# Reading a nanobody interface with a carrier domain-containing protein

The starting design is a 116-residue nanobody that sits against a loop and the neighbouring helices of its target, a carrier domain-containing protein.

Target sequence: MSSSTKAEIRVFIIENFLFGDETQAPGDEVSLIENDIVDSTGILELVAYLEEHFGIAIADPEIVPENFDNIARLAAFTDGKLRHGLAAKAS

Starting nanobody: EVQLVESGGGLVQAGGSLGLSCSASGLISSSARYGWYRQAPGKQREFVARIFSDGSAKYADTVKGRFTISRDNAKNTVYLQMNSLKPEDTAVYYCSSSQFRLGPYWGQGTLVTVSS

Here is the predicted structure of the unmutated complex.
């Protein structure tokens, strides 16, 4: 599950922020903010992408570096939201 | 639909300077990101510089300190000032733009030739 989520997020980052240039793609645990891949405006675009593409809802307090600062964190956060939604749907 | 048109390319002596510009038109906003890439004959297209909507910029190590990217949001134009040019900088230079759900788009390129 997280490998598919991670791969989809990586594709989005390459296309949306890096002009489709895979040679500029960061490793999964590389800070997106410190390496100038995503700025504050880009964080809002990530939120919109995650909500639309994965069908999750992200609250303002959840928009923090612990959830957003690298691909691995984004994927884990997204998978957590998806599992919560799946568990609620199943009940 | 975004169109990008590069200009300013030409022949310049090593050690010289040249300024490139890229005009964006169509469905373009102030949140657009811009990049410059270059492709020398027989080589893959390589990253040169990028600039985000807040003006923050990143450069390839090979051009850092010599090239400066800047943008004018009122004109939807991005610039690349190239100083201390070397023959190794000879390439076709491409402008690119990307926005959320729009892009990436590429221009047709402008040729820069640096003579030794």
């Amino acid at each position: 599950m997280s490998s598919s989520t991670k791969a989809e997020i990586r594709v989005f980052i390459i296309e949306n922020f890096l002009f489709g240039d895979e040679t500029q793609a960061p490793g999964d645990e590389v800070s997106l903010i410190e390496n100038d891949i995503v700025d504050s405006t880009g964080i809002l675009e990530l939120v919109a992408y995650l909500e639309e593409h994965f069908g999750i809802a992200i609250a303002d307090p959840e928009i923090v570096p612990e959830n957003f600062d690298n691909i691995a964190r984004l994927a884990a956060f997204t998978d957590g939201k998806l599992r919560h939604g799946l568990a609620a749907k199943a009940s | 639909e975004v169109q990008l048109v590069e200009s300013g390319g030409g022949l310049v002596q090593a050690g010289g300077s040249l300024g490139l510009s890229c005009s964006a038109s169509g469905l373009i906003s102030s949140s657009a990101r811009y990049g410059w890439y270059r492709q020398a004959p027989g080589k893959q297209r390589e990253f040169v510089a990028r600039i985000f909507s807040d003006g923050s910029a990143k450069y390839a190590d090979t051009v850092k300190g010599r090239f400066t990217i800047s943008r004018d949001n009122a004109k939807n134009t991005v610039y690349l000032q190239m100083n201390s040019l070397k023959p190794e900088d000879t390439a076709v230079y491409y402008c690119s733009s990307s926005q959320f759900r729009l892009g990436p788009y590429w221009g047709q390129g402008t040729l820069v030739t640096v003579s030794s």

Residues are numbered sequentially along each chain, with no antibody numbering scheme. All structures and binding effects described here come from computer predictions, not from measurements.

The target's loop residue Phe19 lies among the binder's Arg33 (CDR1), Arg50 (CDR2), Ser96, Ser98 and Pro104 (CDR3), and the framework residues Tyr37 and Trp106. CDR2 also meets the target's loop from Asn35 to Asp39, while the binder's Phe100 and Arg101 reach the helical surface.

Each candidate is compared with the parent sequence, meaning the best design so far. Changes always refer to the binder.

## 1. Positions 33 and 58

Q: What happens with p.Arg33Gln in CDR1 and p.Lys58Tyr in CDR2?

A: Predicted affinity is much lower, and the candidate has no reliable pose. In the parent sequence, Arg33 forms a salt bridge with the target's Glu45, hydrogen-bonds to its Asn16 backbone and rests against Asn16, Phe17 and Phe19. Lys58 bonds to the target's Asn35 backbone. Removing positive charges plausibly hurts against this acidic surface, though the changes cannot be separated.

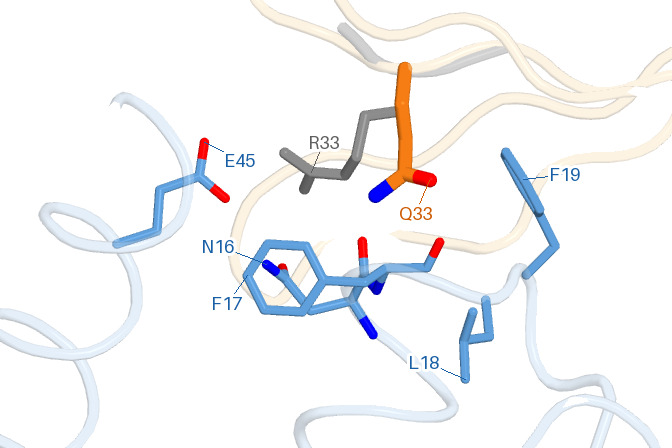
p.Arg33Gln laid onto the parent's pose near target Asn16, Phe19 and Glu45, with the old side chain gray, the new one orange and target residues blue. Throughout, dashed lines are the polar contacts of just the one model drawn; the text goes by what most predictions agree on, which may be fewer bonds.

## 2. Positions 98 and 104

Q: How does CDR3 respond to p.Ser98Tyr with p.Pro104Ala?

A: The candidate is predicted to bind more weakly. Ser98 hydrogen-bonds to the backbone of the target's Glu15 and Asn16; tyrosine lies against them and bonds only to Asn16. Ala104 gives up proline's contact with the target's Phe19, and the binder's Arg33 and Arg50 also lose hydrogen bonds. The fit around Phe19 appears to loosen.

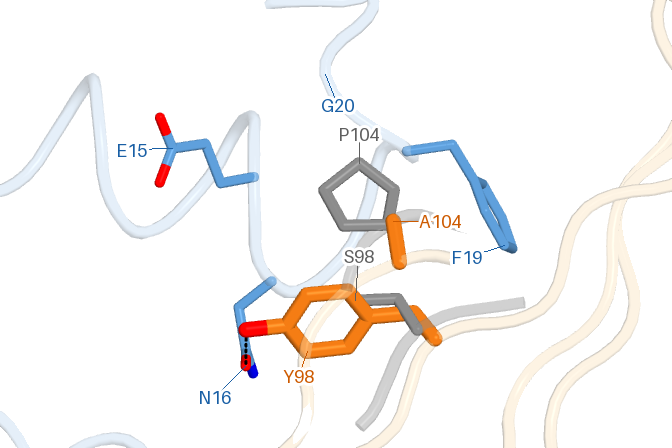
p.Ser98Tyr and p.Pro104Ala beside target Glu15, Asn16 and Phe19.

## 3. Positions 35 and 101

Q: What follows from p.Gly35Leu in CDR1 and p.Arg101Asp in CDR3?

A: Predicted affinity decreases sharply, with no dependable placement of the binder. Arg101 normally pairs with the target's Glu52, which aspartate would be expected to repel. Leucine also adds bulk where Gly35 only grazes the target's Phe19, so either change could be responsible.

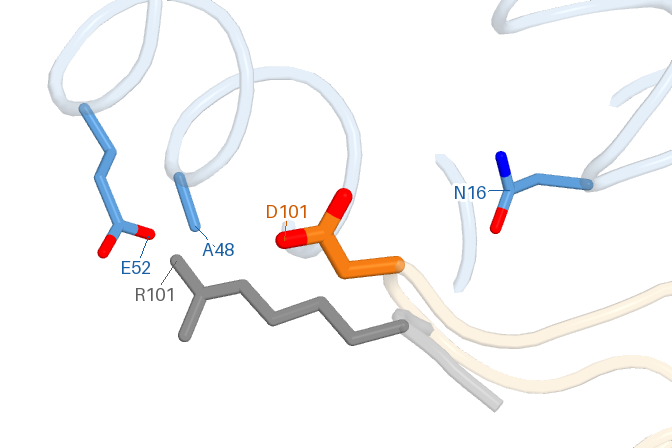
p.Arg101Asp with target Asn16, Ala48 and Glu52.

## 4. Positions 33 and 99

Q: What is the effect of p.Arg33Lys together with p.Gln99Trp in CDR3?

A: The pair is predicted to be strongly deleterious. Lysine keeps the salt bridge to the target's Glu45 and the packing, but lacks arginine's hydrogen bond to the Asn16 backbone. Trp99, like glutamine, hardly reaches the target, while the binder's Ser98 loses its hold on Glu15 and Phe19. Keeping the charge at 33 is not enough in this combination.

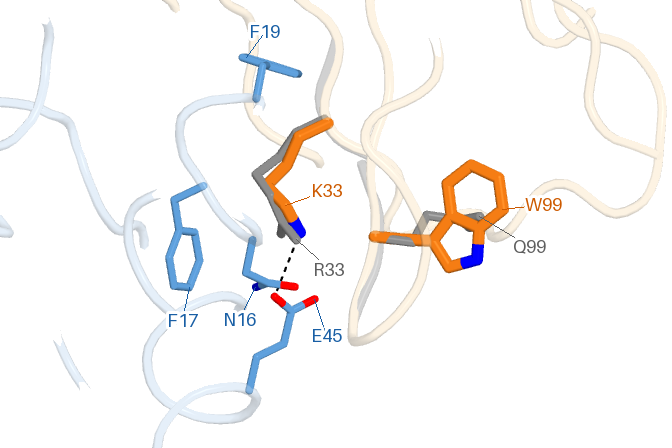
p.Arg33Lys and p.Gln99Trp near target Asn16, Phe17, Phe19 and Glu45.

## 5. Positions 97 and 98

Q: How do the CDR3 neighbours p.Ser97Tyr and p.Ser98Asn fare?

A: Predicted affinity is lower. Asn98 still bonds to the target's backbone, now at Glu15 and Phe19 instead of Glu15 and Asn16. Tyr97 stays as marginal to the target's Phe19 as serine is. These contacts do not clearly explain the decline.

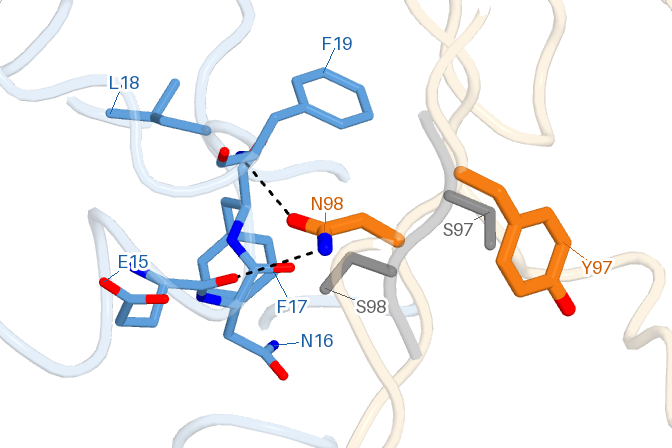
p.Ser97Tyr and p.Ser98Asn along the target stretch from Glu15 to Phe19.

## 6. Positions 50 and 53

Q: What do p.Arg50Tyr and p.Ser53Thr do in CDR2?

A: They are predicted to be harmful, and the pose shifts. Arg50 spans the target's Phe19, Gln24 and Asp36 backbone, whereas tyrosine engages only Gln24. Thr53 moves from the edge of the target's Asp39 and Thr41 to form a backbone hydrogen bond with Asn35. Arginine's long reach may help hold the original orientation.

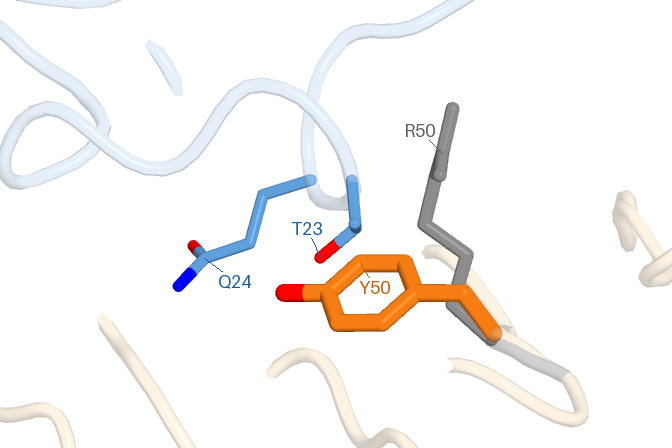
p.Arg50Tyr near target Thr23 and Gln24, with the old binder laid onto the new pose.

## 7. Positions 54 and 96

Q: What comes of p.Asp54Tyr in CDR2 with p.Ser96Asp in CDR3?

A: This candidate is predicted to bind far more weakly, and its position is uncertain. Tyrosine removes a negative charge close to the target's Asp39, but Asp96 puts one where serine touches the target's Phe19. Burying a carboxylate against that ring is probably costly, although tyrosine's bulk may also matter.

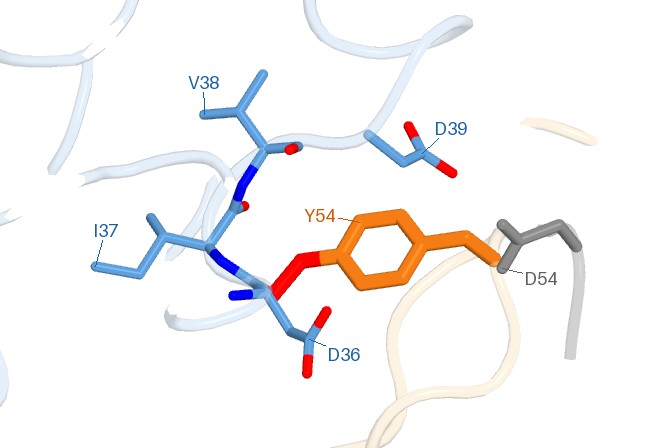
p.Asp54Tyr beside the target loop from Asp36 to Asp39.

## 8. Positions 33 and 54

Q: Where does p.Arg33Ile combined with p.Asp54Thr lead?

A: Predicted affinity decreases. Isoleucine still touches the target's Phe17 and Phe19, but can supply neither the Glu45 salt bridge nor the Asn16 hydrogen bond. Thr54 removes the repulsion with the target's Asp39 while scarcely contacting it. New hydrogen bonds from the binder's Ser31 and Arg50 apparently do not compensate.

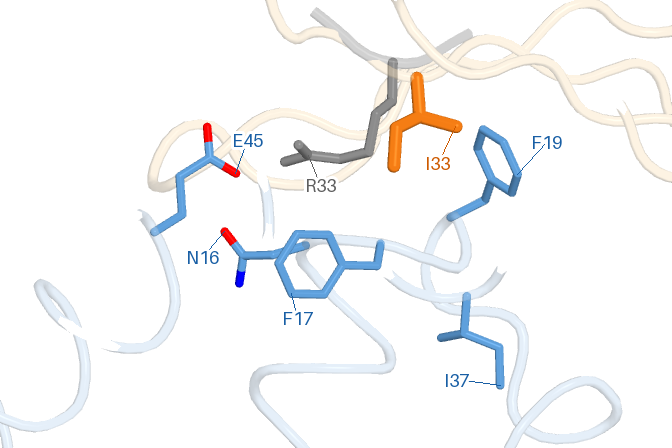
p.Arg33Ile among target Asn16, Phe17, Phe19, Ile37 and Glu45.

## 9. Positions 97 and 98

Q: What about p.Ser97Glu and p.Ser98Glu in CDR3?

A: Predicted affinity is far lower, and no convincing pose emerges. Ser97 is peripheral, but Ser98 bonds to the target's Glu15 and Asn16 backbone. Glutamate cannot donate a hydrogen bond as a hydroxyl does, and the added negative charge probably suits this acidic region poorly.

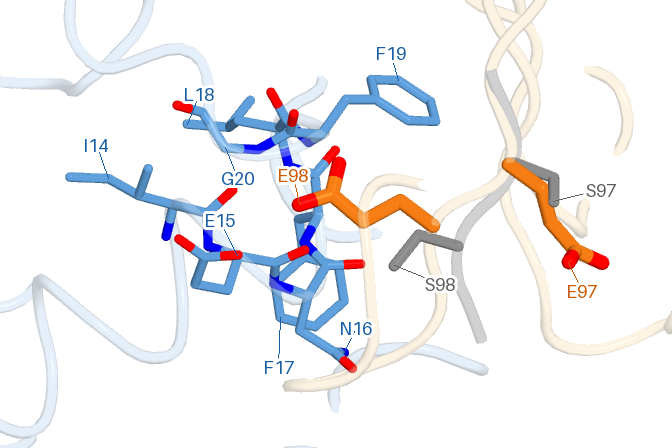
p.Ser97Glu and p.Ser98Glu laid onto the parent's pose beside target Ile14 to Gly20.

## 10. Positions 34 and 99

Q: How does the binder take p.Tyr34Met in CDR1 and p.Gln99Glu in CDR3?

A: The changes are predicted to be deleterious. Before and after, position 34 only brushes the target's Phe19, and position 99 its Asn16. The binder's Phe100 gains a backbone hydrogen bond to Asn16, while Arg50 loses its bond to Gln24. The contacts offer no clear cause.

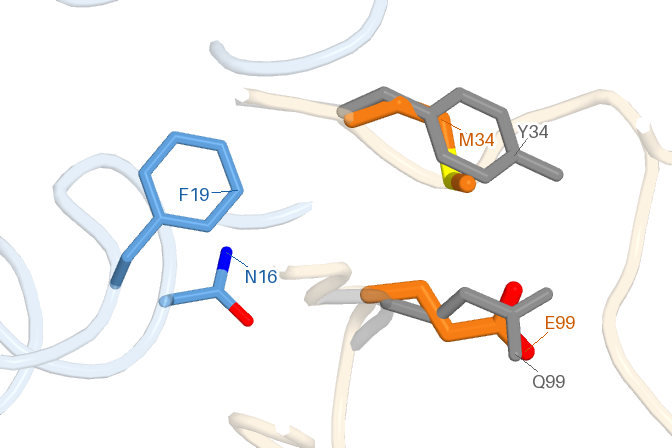
p.Tyr34Met and p.Gln99Glu with target Asn16 and Phe19.

## 11. Positions 35 and 53

Q: What results when p.Gly35Leu is paired with p.Ser53Gly in CDR2?

A: The pair is predicted to be very harmful. Leu35 now presses on the target's Phe19, and the backbones of Gly53 and Asp54 bond to its Asp39. However, the binder's Tyr37 loses contact with both Phe19 and Asp21. Leucine may crowd out that framework contact, consistent with the similarly large setback in candidate 3.

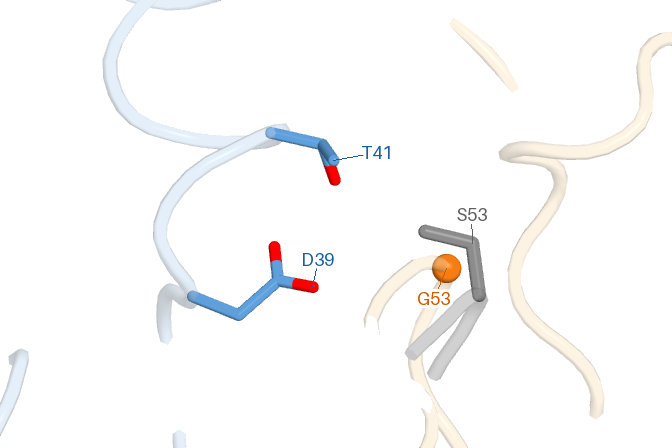
p.Ser53Gly near target Asp39 and Thr41.

## 12. Positions 53 and 98

Q: What is the outcome of p.Ser53Asn with p.Ser98Asp?

A: Predicted affinity decreases steeply, and the model cannot place the binder with confidence. Ser53 has little contact to lose, whereas Asp98 replaces a hydrogen-bond donor with a negative charge beside the target's Glu15 and Asn16 backbone. The resemblance to candidate 9 points toward position 98, without isolating it.

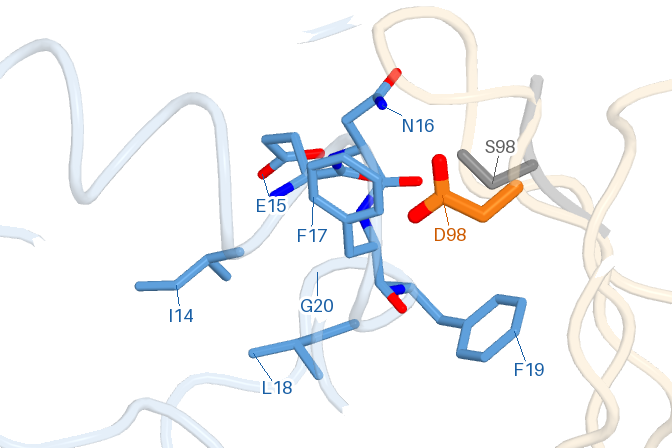
p.Ser98Asp laid onto the parent's pose beside target Ile14 to Gly20.

## 13. Positions 52 and 54

Q: How does CDR2 respond to p.Phe52Tyr and p.Asp54Ser?

A: Predicted affinity is higher. Tyr52 retains phenylalanine's packing against the target's Ile37 and Asp39 and adds hydrogen bonds to the Phe17 and Ile37 backbone. Ser54 replaces a like-charge encounter with a hydrogen bond to Asp39. Either gain could outweigh the binder's lost Arg50 bond to Gln24. Both changes are carried forward in the new parent sequence.

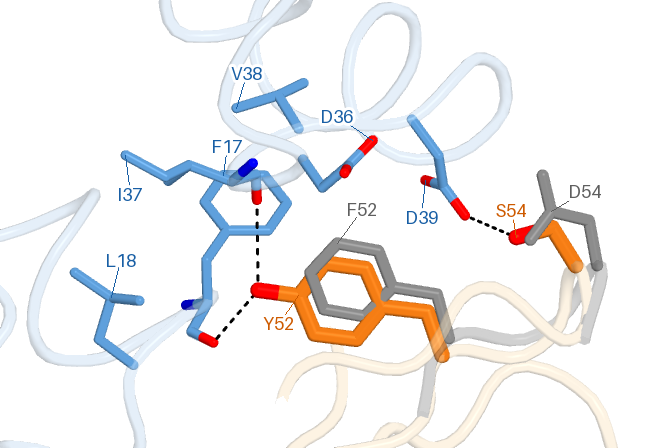
p.Phe52Tyr and p.Asp54Ser near target Phe17, Ile37 and Asp39.

## 14. Positions 98 and 104

Q: What do p.Ser98Asn and p.Pro104Val do in CDR3?

A: Together they are predicted to be about neutral, so the parent sequence stays. Asn98 preserves the hydrogen bonds to the target's Glu15 and Asn16 backbone, and valine takes over proline's contact with Phe19. The binder's Arg33 and Phe100 lose some contacts, but the replacements seem to fill the original roles.

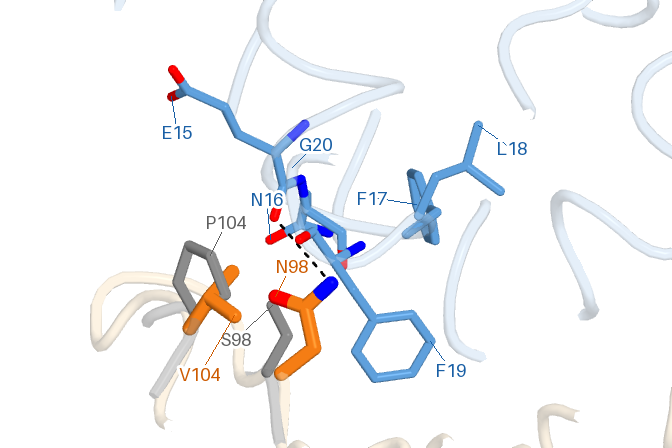
p.Ser98Asn and p.Pro104Val along target Glu15 to Gly20.

## 15. Positions 98 and 100

Q: What follows from p.Ser98His and p.Phe100Gly in CDR3?

A: The candidate is predicted to bind much more weakly. His98 extends the backbone bonding to the target's Phe19, but glycine abandons Phe100's packing against the helical residues Phe12, Glu45, Ala48 and Tyr49. The binder's Arg33 also loses contacts. New hydrogen bonds, including those from its Ser53 and Ser56, seem a poor substitute for the aromatic ring.

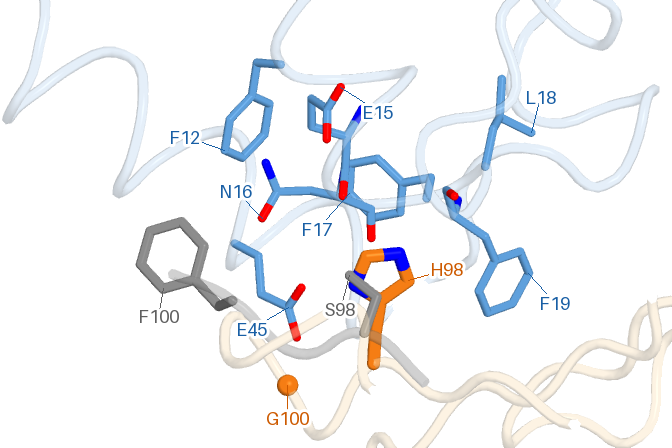
p.Ser98His and p.Phe100Gly with target Phe12, Glu15 to Phe19, and Glu45.

## 16. Positions 52 and 100

Q: How does a candidate carrying p.Tyr52Arg and p.Phe100Thr fare?

A: Its predicted affinity is much lower. Arg52 stays on the target's loop, bonding to the Asp36 and Ile37 backbone instead of Phe17 and Ile37. Thr100 offers a hydrogen bond to the target's Glu45 in place of broad packing, and the binder's Lys58 and Ser98 lose hydrogen bonds. The missing ring is again a likely contributor.

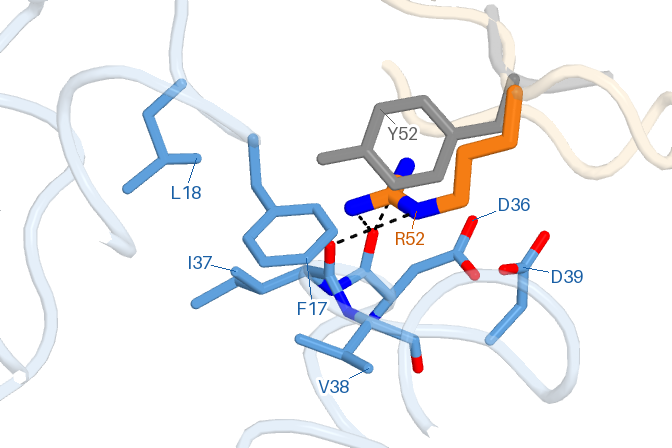
p.Tyr52Arg beside target Phe17 and the Asp36 to Asp39 loop.

## 17. Positions 52 and 104

Q: What happens with p.Tyr52Leu and p.Pro104Val?

A: The candidate is predicted to bind more tightly. Leu52 gives up tyrosine's hydrogen bonds but nestles along the target's Asp36, Ile37, Val38 and Asp39, while Val104 maintains contact with Phe19. The binder's Arg50 gains Leu18 packing and bonds to Gln24 and the Asn35 backbone, which Lys58 releases. A closer CDR2 fit is a plausible reason, though valine may contribute. Both changes join the parent sequence.

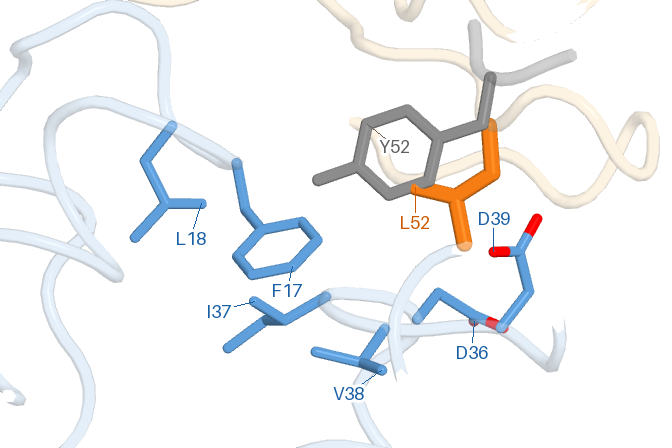
p.Tyr52Leu beside target Phe17, Leu18 and Asp36 to Asp39.

## 18. Positions 52 and 100

Q: What is the effect of p.Leu52Ile with p.Phe100Ser?

A: Predicted affinity decreases, and the parent sequence is retained. Isoleucine, branched nearer its backbone, keeps contact with the target's Asp36 and Asp39 but misses Ile37 and Val38. Ser100 touches only the target's Glu45, and the binder's Ser54 loses its bond to Asp39. Both sites shed nonpolar packing, so either could account for the decline.

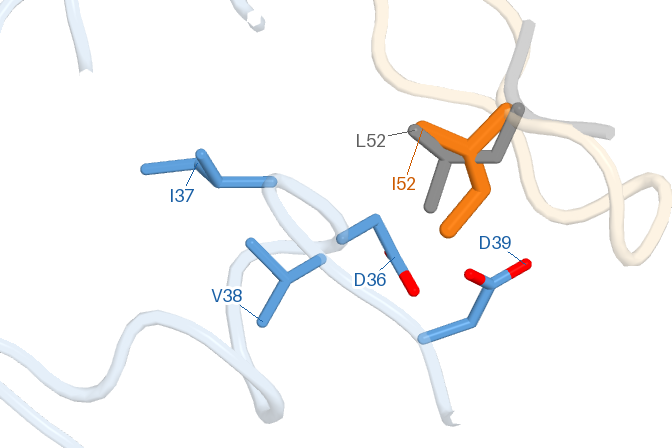
p.Leu52Ile along target Asp36, Ile37, Val38 and Asp39.

## What this target wants

The best design overall is candidate 17, which differs from the start by p.Phe52Leu, p.Asp54Ser and p.Pro104Val. Its predicted affinity is much higher than the starting design's, and its interface is modelled with confidence.

Final nanobody: EVQLVESGGGLVQAGGSLGLSCSASGLISSSARYGWYRQAPGKQREFVARILSSGSAKYADTVKGRFTISRDNAKNTVYLQMNSLKPEDTAVYYCSSSQFRLGVYWGQGTLVTVSS

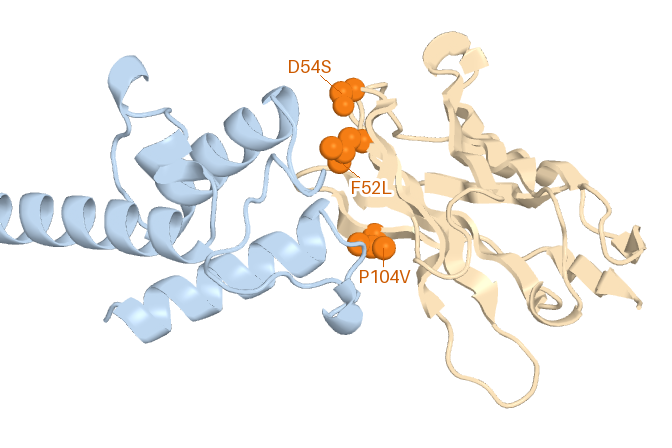
The whole final complex, with the target pale blue, the binder pale orange and side chains that differ from the start as orange spheres.

Because changes come in pairs, individual preferences remain inferences. The predictions favor enclosing the target's Phe19 with the binder's Arg33, Tyr37, Arg50, Ser96, Ser98 and a proline or valine at 104, while keeping Gly35 small. Arginine suits positions 33 and 50, where it combines packing with backbone hydrogen bonds. Position 98 appears to need a compact, uncharged donor such as serine or asparagine.

On the target's helices, the predictions favor the binder's aromatic Phe100, flanked by salt bridges from Arg33 to Glu45 and from Arg101 to Glu52. Along the target's Asp36 to Asp39 loop, they favor leucine at binder position 52 and serines at 53 and 54 that hydrogen-bond to Asp39.

The choices to avoid, on these predictions, are new acidic residues in CDR3, replacing the interface arginines, shrinking Phe100, and adding bulk at 35 or at the peripheral positions 97 and 99.